# Fitting an antibody to a nitroreductase

Our target was a nitroreductase from Actinomycetes. Its site spanned helices and loops, with a hydrophobic stretch beside a more polar, charged one.

Here is the target sequence: MTSIGARALRTRWFVRSPIPLFRAGLGFLFGGRLLLLQHTGRKSGEPRYVALETVERPDLNRVIIASGFGRSSQWFRNLQADPRCRVWIGFDRDRPATARVLTPQESVAVLDRYRREHPKAYAELAGVIEESTGLPIDQIPYLELTLDR

And here is the starting antibody Fv: VH: DVQLQESGPSLVKPSQTLSLTCSVTGDSISSDAWSWIRKFPGNRLEYMGYVFSKRIIYYNPSLKSRISITRDTSKNQYYLDLNSVTTEDTATYYCANGRLDYWGQGTLVTVSA VL: DIVLTQSPATLSVTPGNSVSLSCRASQSVQYFLHWYQQKSHESPRLLIKFVSQLMSGIPSRFSGSGSGTDFTLSINSVETEDFGMYFCQQSYDQPFTFGGGTKLEIK

Co-folded model of the target and the binder:
Amino acid sequence: MTSIGARALRTRWFVRSPIPLFRAGLGFLFGGRLLLLQHTGRKSGEPRYVALETVERPDLNRVIIASGFGRSSQWFRNLQADPRCRVWIGFDRDRPATARVLTPQESVAVLDRYRREHPKAYAELAGVIEESTGLPIDQIPYLELTLDR
Amino acid sequence: DVQLQESGPSLVKPSQTLSLTCSVTGDSISSDAWSWIRKFPGNRLEYMGYVFSKRIIYYNPSLKSRISITRDTSKNQYYLDLNSVTTEDTATYYCANGRLDYWGQGTLVTVSA
Amino acid sequence: DIVLTQSPATLSVTPGNSVSLSCRASQSVQYFLHWYQQKSHESPRLLIKFVSQLMSGIPSRFSGSGSGTDFTLSINSVETEDFGMYFCQQSYDQPFTFGGGTKLEIK
Repeated sequence: MTSIGARALRTRWFVRSPIPLFRAGLGFLFGGRLLLLQHTGRKSGEPRYVALETVERPDLNRVIIASGFGRSSQWFRNLQADPRCRVWIGFDRDRPATARVLTPQESVAVLDRYRREHPKAYAELAGVIEESTGLPIDQIPYLELTLDR
Repeated sequence: DVQLQESGPSLVKPSQTLSLTCSVTGDSISSDAWSWIRKFPGNRLEYMGYVFSKRIIYYNPSLKSRISITRDTSKNQYYLDLNSVTTEDTATYYCANGRLDYWGQGTLVTVSA
Repeated sequence: DIVLTQSPATLSVTPGNSVSLSCRASQSVQYFLHWYQQKSHESPRLLIKFVSQLMSGIPSRFSGSGSGTDFTLSINSVETEDFGMYFCQQSYDQPFTFGGGTKLEIK
């Protein structure tokens, strides 16, 4: 099972690995729909990377993501242990950020906006999440990444 | 500074393949992604796609069955091939970098019998 | 595809006056909206990236604003060198798309 971002990447952009493109400063080619997250391995202390689809970007310093494999995903557990991370999105490269898990009420509000603004993407994401986890899209964790100024 | 220059035929017959070359100077093409964009009569711009490597490419779905974008790092060039053209493919073709902040001067390609 | 609708199609202005050009997206592009200028016989030139970030070498009389679906390019005190076509472009989702353009011409 691949991450939600990795699955979206392969279906939309003909890309096998996003890391070389993000490292070259070309993550903007994925627009605002994909980011690269660097998080700290909770056991190893080593940097780990995952490509994730964005749910929403409320402003230039905040982005909303989803844990499509639920609370058991390694990057989600790593962010719970250490919320400090780094983000590549659009023209932003290697920006320090801090993760915060959204409340259920915040998650519903985000999902309502996402469905209205991106109905096809919402349906695809909901399907992938249900297939992967057996959960509806409103029962997985959502996080806000706040990028340092 | 990076400079881009399109070259190729200005006239192509329907059903043939339109082939263009972009020559890049001032930087190695291996350090960026490289795009093709076209502007139709009437000022409509269409993003056609990009190449970064053999394994990292993008084609606009409207062109996917007909378009190929490739590169040759030894010549510092990249290429557009558009198959099975019709008069609706008449446009000015531009090469540009991935960020679309460096553009070639453009080349008009007319598709006509 | 995300459709960008620019208005007006043509805008006639006397040099020295100020203008605003509109770009509206068929769905939110958040802040992934850029503005280009194209003068006769030239290639497009990136003026503003990410709504409001002026590119190096672009005069300060140009500014951009907006978010989501509604965006504006403003030119304060238009100069004769500013006449030409203006396009918005979104980079939020593939395929990247351009607006139909606004022609800025002398009144």

Nothing was tested at the bench: every structure and every effect on binding came from a model. Numbering runs sequentially along each chain, without an antibody scheme. I'll label binder residues heavy-chain or light-chain; the rest are the target's. Each candidate was built on the best design so far, the baseline.

## Candidate 1

We began with heavy-chain I57W and light-chain S28E and Y92H. The isoleucine had grazed W13 and F14, and the serine had touched E117. The tyrosine had rested against G32, R33 and H118, its backbone hydrogen-bonded to that of G32.

Here's what the trio did: it lowered predicted affinity. No reliable pose emerged, so the cause stayed unclear.

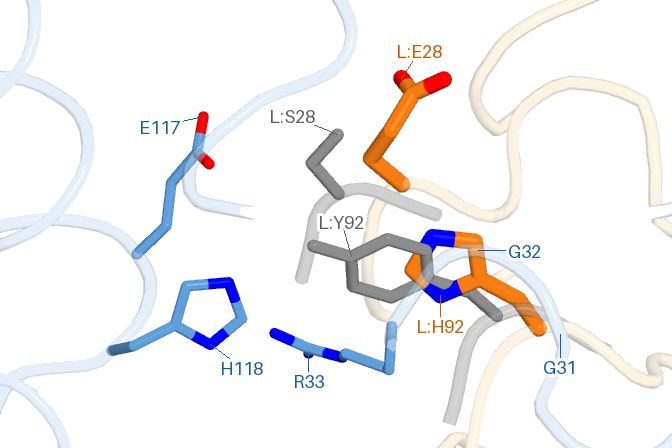
Light-chain Y92H and S28E near G32, R33, E117 and H118, with old side chains gray, new ones orange and target residues blue. The close-ups each come from a single predicted structure, whose polar contacts are dashed; the text goes by what most predictions agree on, which may be fewer bonds.

## Candidate 2

Heavy-chain R99K replaced an arginine that lay against F28 and F91 and hydrogen-bonded to the G25 backbone.

Scoring suggested better binding, and this became the baseline. Lysine kept both aromatic contacts without the hydrogen bond. Perhaps its slimmer tip fitted more comfortably beside the rings.

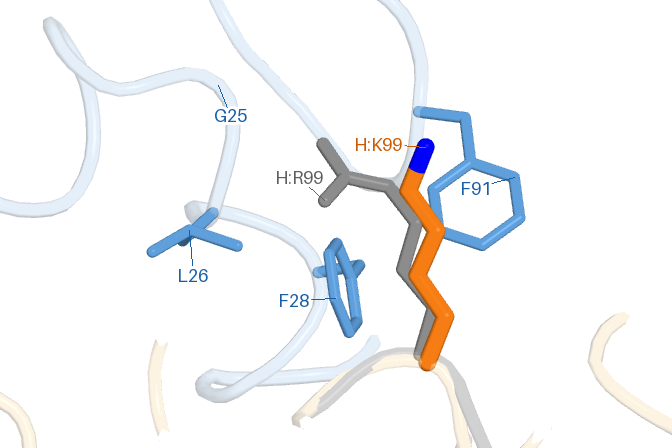
Heavy-chain R99K near G25, F28 and F91.

## Candidate 3

Heavy-chain Y58F removed the hydroxyl from a ring touching R12 and W13, while heavy-chain K99R restored arginine beside F28 and F91.

For this binder, predicted association was disfavored relative to the baseline. Its pose was uncertain, but undoing the previous substitution plausibly contributed.

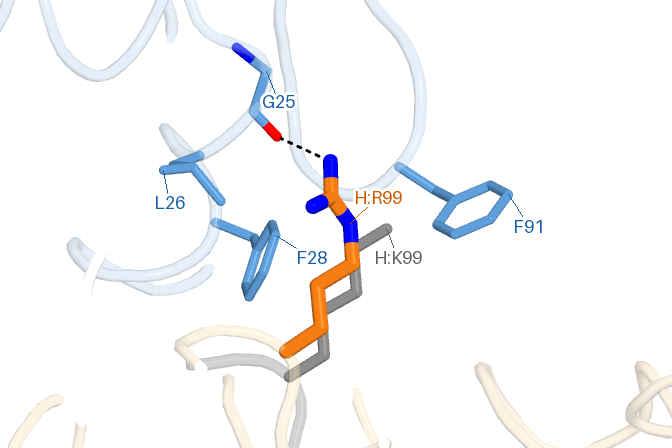
Heavy-chain K99R near G25, F28 and F91.

## Candidate 4

Next came heavy-chain G98A, where glycine had brushed F28 and L29, and light-chain S28G, where serine had skimmed E117 and H118.

Following these substitutions, the modelled complex was less stable, with no dependable pose. An added methyl might have crowded one loop, or a new glycine loosened the other.

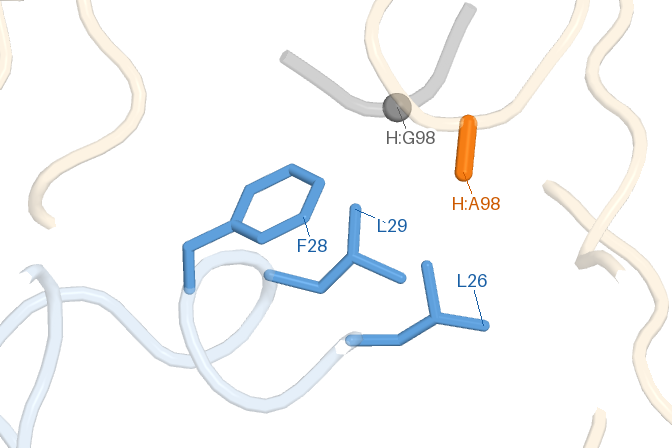
Heavy-chain G98A near L26, F28 and L29.

## Candidate 5

This candidate combined heavy-chain Y50F and F52D with light-chain Q30D. The tyrosine had hydrogen-bonded to W13 and touched L29, the phenylalanine had covered P20, L21, A24 and L26, and the glutamine had met R57.

The changes seemed to hurt predicted binding badly, and the pose was unresolved. Burying a carboxylate against hydrophobic residues is costly, which made heavy-chain F52D a suspect, though it was never isolated.

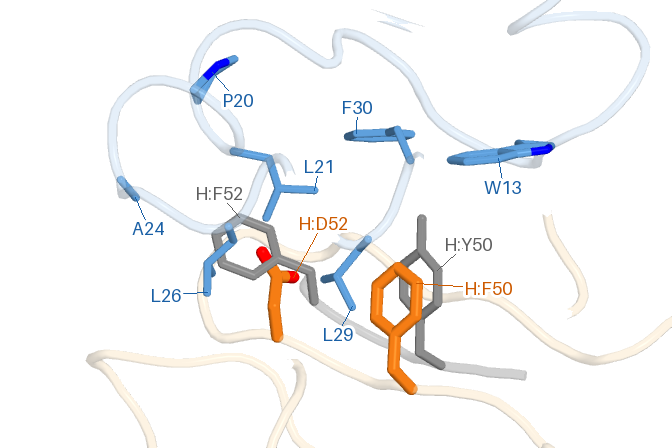
Heavy-chain F52D and Y50F near W13, L21, L26 and L29.

## Candidate 6

Heavy-chain Y58F returned, now with light-chain Y31Q and F32Y. The old heavy-chain ring had touched R12 and W13; the light-chain rings had touched L60 and G32, respectively.

Should these be adopted, the model said, the target would be held more tightly, and all three entered the baseline. Heavy-chain F58 kept W13, while light-chain Q31 only grazed R57 through L60. Light-chain Y32 leaned on G32 and R57, hydrogen-bonding to R57 and the G32 backbone. Its hydroxyl probably suited this polar patch, although the gain belonged to the whole set.

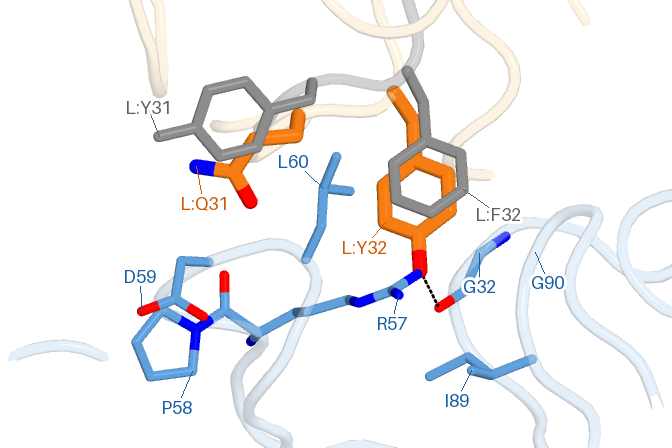
Light-chain F32Y and Y31Q near G32, R57 and L60.

## Candidate 7

Now consider heavy-chain D32F, R55L and G98T. The aspartate had brushed L26, the arginine had sat near the like-charged R16, and the glycine had skimmed F28 and L29.

Here's what they did: they lowered predicted affinity sharply, leaving no trustworthy pose. Added bulk may have outweighed any relief of charge repulsion.

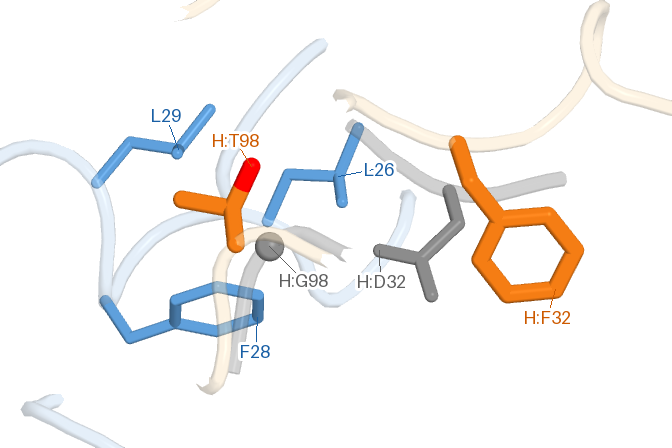
Heavy-chain G98T and D32F near L26, F28 and L29.

## Candidate 8

Heavy-chain F58Y returned a hydroxyl to the ring against W13, and light-chain F96H replaced a ring lying on F28 and L29.

Scoring the pair suggested much poorer binding. No pose was convincing, but polar histidine may have been a poor partner for those two hydrophobic side chains.

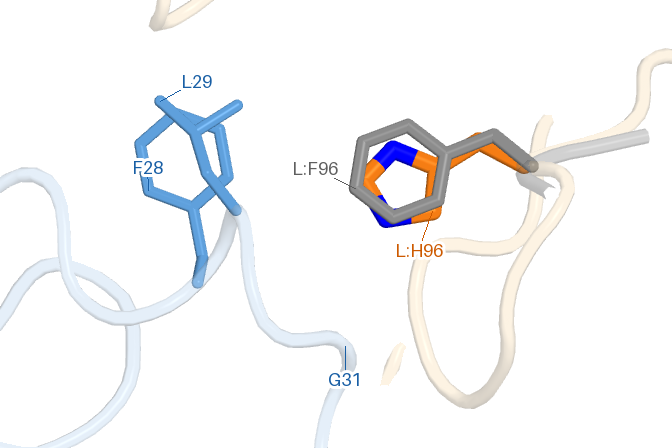
Light-chain F96H near F28, L29 and G31.

## Candidate 9

Heavy-chain G98I and K99M came with light-chain Q31N and Y92E. The glycine had bordered F28 and L29, and the lysine had contacted L26, F28 and F91. The glutamine had grazed R57 through L60, while the tyrosine had touched R33 and hydrogen-bonded to G32 and H118.

For this binder, computed association was strongly disfavored relative to the baseline. With four substitutions and no settled pose, the contacts couldn't tell us why.

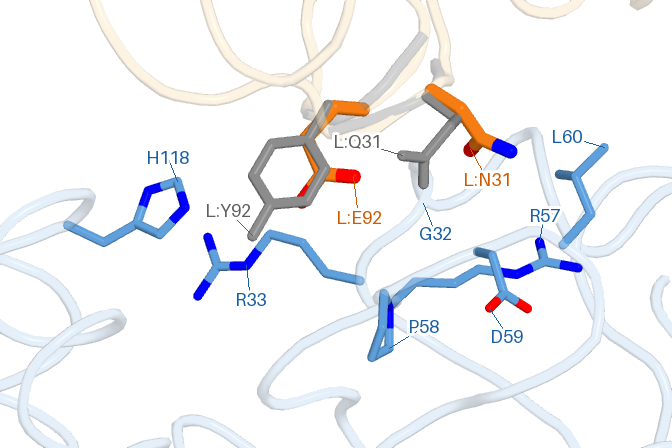
Light-chain Y92E and Q31N, laid onto the earlier design's pose, near G32, R33, R57 and H118.

## Candidate 10

Heavy-chain G98M came alone, replacing the glycine at the fringe of F28 and L29.

Following this substitution, the modelled complex was far less stable, and the antibody couldn't be placed reliably. Alanine, threonine and isoleucine had also appeared here in losing candidates, so the position likely needed glycine's small size or backbone freedom.

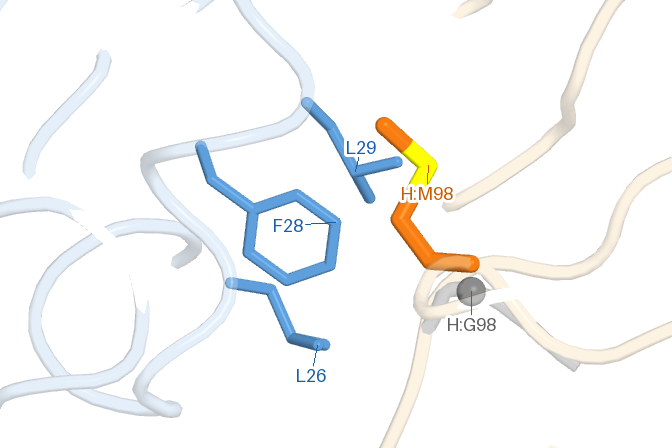
Heavy-chain G98M, laid onto the earlier design's pose, near L26, F28 and L29.

## Candidate 11

Three aromatics changed: heavy-chain Y50W against L29, heavy-chain F52L against P20, L21, A24 and L26, and light-chain F50L against F91.

This seemed to hurt predicted binding greatly. Tryptophan kept L29, and the light-chain leucine reached L60 as well as F91, but the heavy-chain leucine held only L21 and L26. Elsewhere, light-chain Y32 lost its hydrogen bond to G32. The altered shapes may have unsettled the fit, though these contacts hardly explained so large a drop.

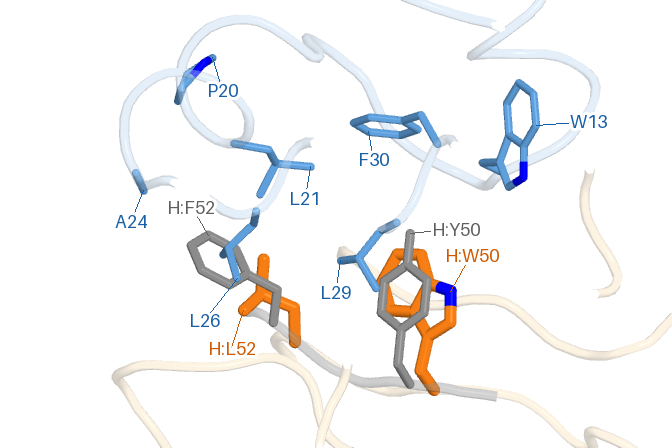
Heavy-chain F52L and Y50W near L21, A24, L26 and L29.

## Candidate 12

Light-chain Y32L, Y92L and D93P came together. Both tyrosines had hydrogen-bonded to G32, the first also to R57 and the second to H118. The aspartate had formed a salt bridge with R33.

Should these be adopted, the prediction ran, the target would be held far more weakly. No clear pose remained, plausibly because so many polar partners disappeared at once.

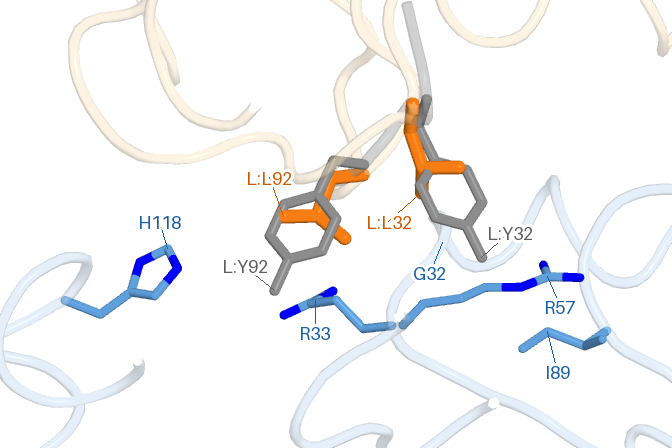
Light-chain Y92L and Y32L near G32, R33, R57 and H118.

## Candidate 13

Light-chain Q30Y and M55L were paired. The glutamine had touched E56 and R57, hydrogen-bonding to the latter's backbone; the methionine had made no lasting target contact.

Here's what the pair did: it raised predicted affinity, giving a new baseline. Tyrosine lay against E56, R57 and H118 and hydrogen-bonded to H118 and the V55 backbone. Light-chain Q31 took over the R57 backbone bond, while light-chain Y32 and Y92 lost their bonds to G32 and H118, respectively. The leucine made no steady contact, so the tyrosine's bridging of two target segments seemed the likelier cause.

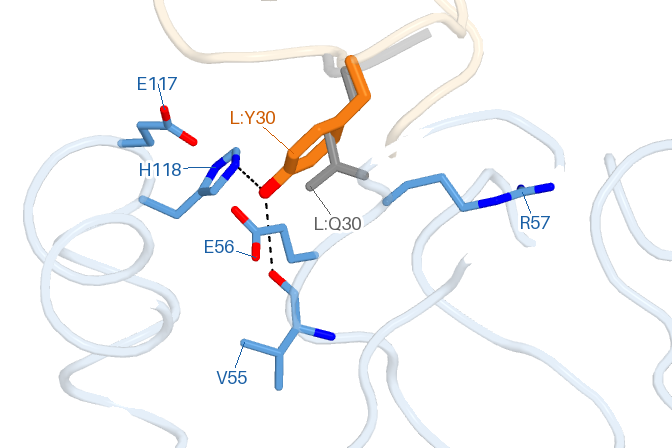
Light-chain Q30Y near V55, E56, R57 and H118.

## Candidate 14

Heavy-chain F52Y and R55A joined light-chain V29I and S91A. The phenylalanine had covered P20, L21, A24 and L26, and the arginine had grazed F14 and V15. The valine had lacked a steady target contact, and the serine had bonded to G32, backbone to backbone.

Scoring suggested better binding, and all four were kept. Heavy-chain Y52 touched L21 and L26, and heavy-chain A55 still grazed F14 and V15. Light-chain I29 stayed out of contact, and light-chain A91 merely brushed G31 and G32. Meanwhile, heavy-chain A33, I56 and F58 gained contacts with L29, V15 and F14, respectively, so the heavy chain may have settled more snugly.

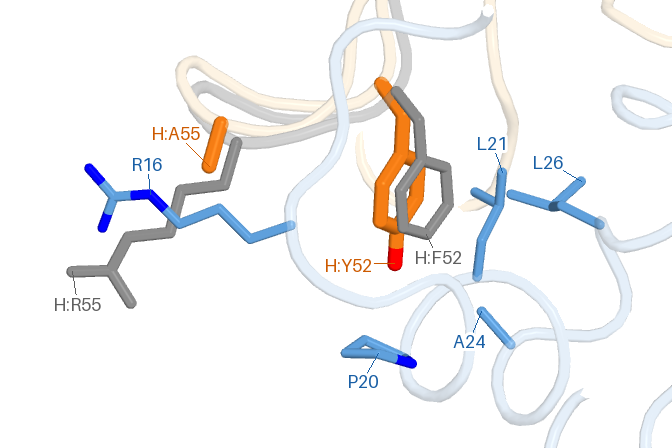
Heavy-chain F52Y and R55A near R16, L21 and L26.

## What the target asked for

Candidate 14 was the best overall, predicted to bind far better than the start, with a confidently modelled interface. It carried heavy-chain F52Y, R55A, Y58F and R99K, and light-chain V29I, Q30Y, Y31Q, F32Y, M55L and S91A.

Here is its sequence: VH: DVQLQESGPSLVKPSQTLSLTCSVTGDSISSDAWSWIRKFPGNRLEYMGYVYSKAIIFYNPSLKSRISITRDTSKNQYYLDLNSVTTEDTATYYCANGKLDYWGQGTLVTVSA VL: DIVLTQSPATLSVTPGNSVSLSCRASQSIYQYLHWYQQKSHESPRLLIKFVSQLLSGIPSRFSGSGSGTDFTLSINSVETEDFGMYFCQQAYDQPFTFGGGTKLEIK

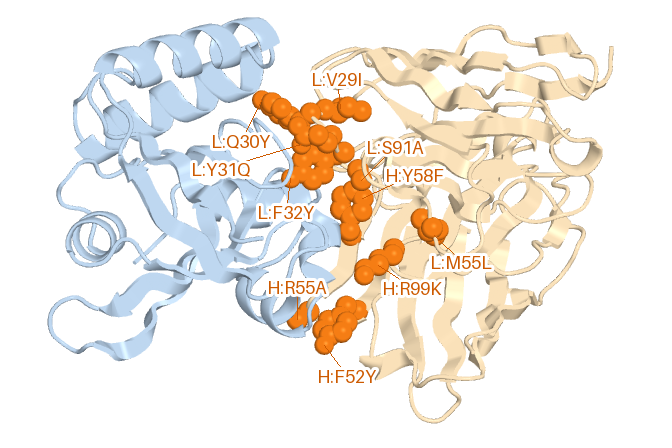
The final complex, with the target pale blue, the binder pale orange and side chains differing from the start as orange spheres.

On the hydrophobic stretch, the predictions favored aromatic cover: heavy-chain Y50 and light-chain F96 on L29, heavy-chain Y52 or F52 on L21 and L26, heavy-chain F58 by F14, and light-chain F50 on F91. Beside F28, they preferred lysine to arginine at heavy-chain 99 and glycine at heavy-chain 98, the only preferences tested singly.

On the polar side, they favored hydrogen-bonding residues: light-chain Y30, Q31 and Y32 around R57, light-chain Y92 against G32 and H118, and acidic light-chain D93 opposite R33.

They argued against enlarging heavy-chain G98 and, more tentatively, against putting charged or polar groups in place of the hydrophobic rings, or stripping the light chain of its tyrosines and salt bridge.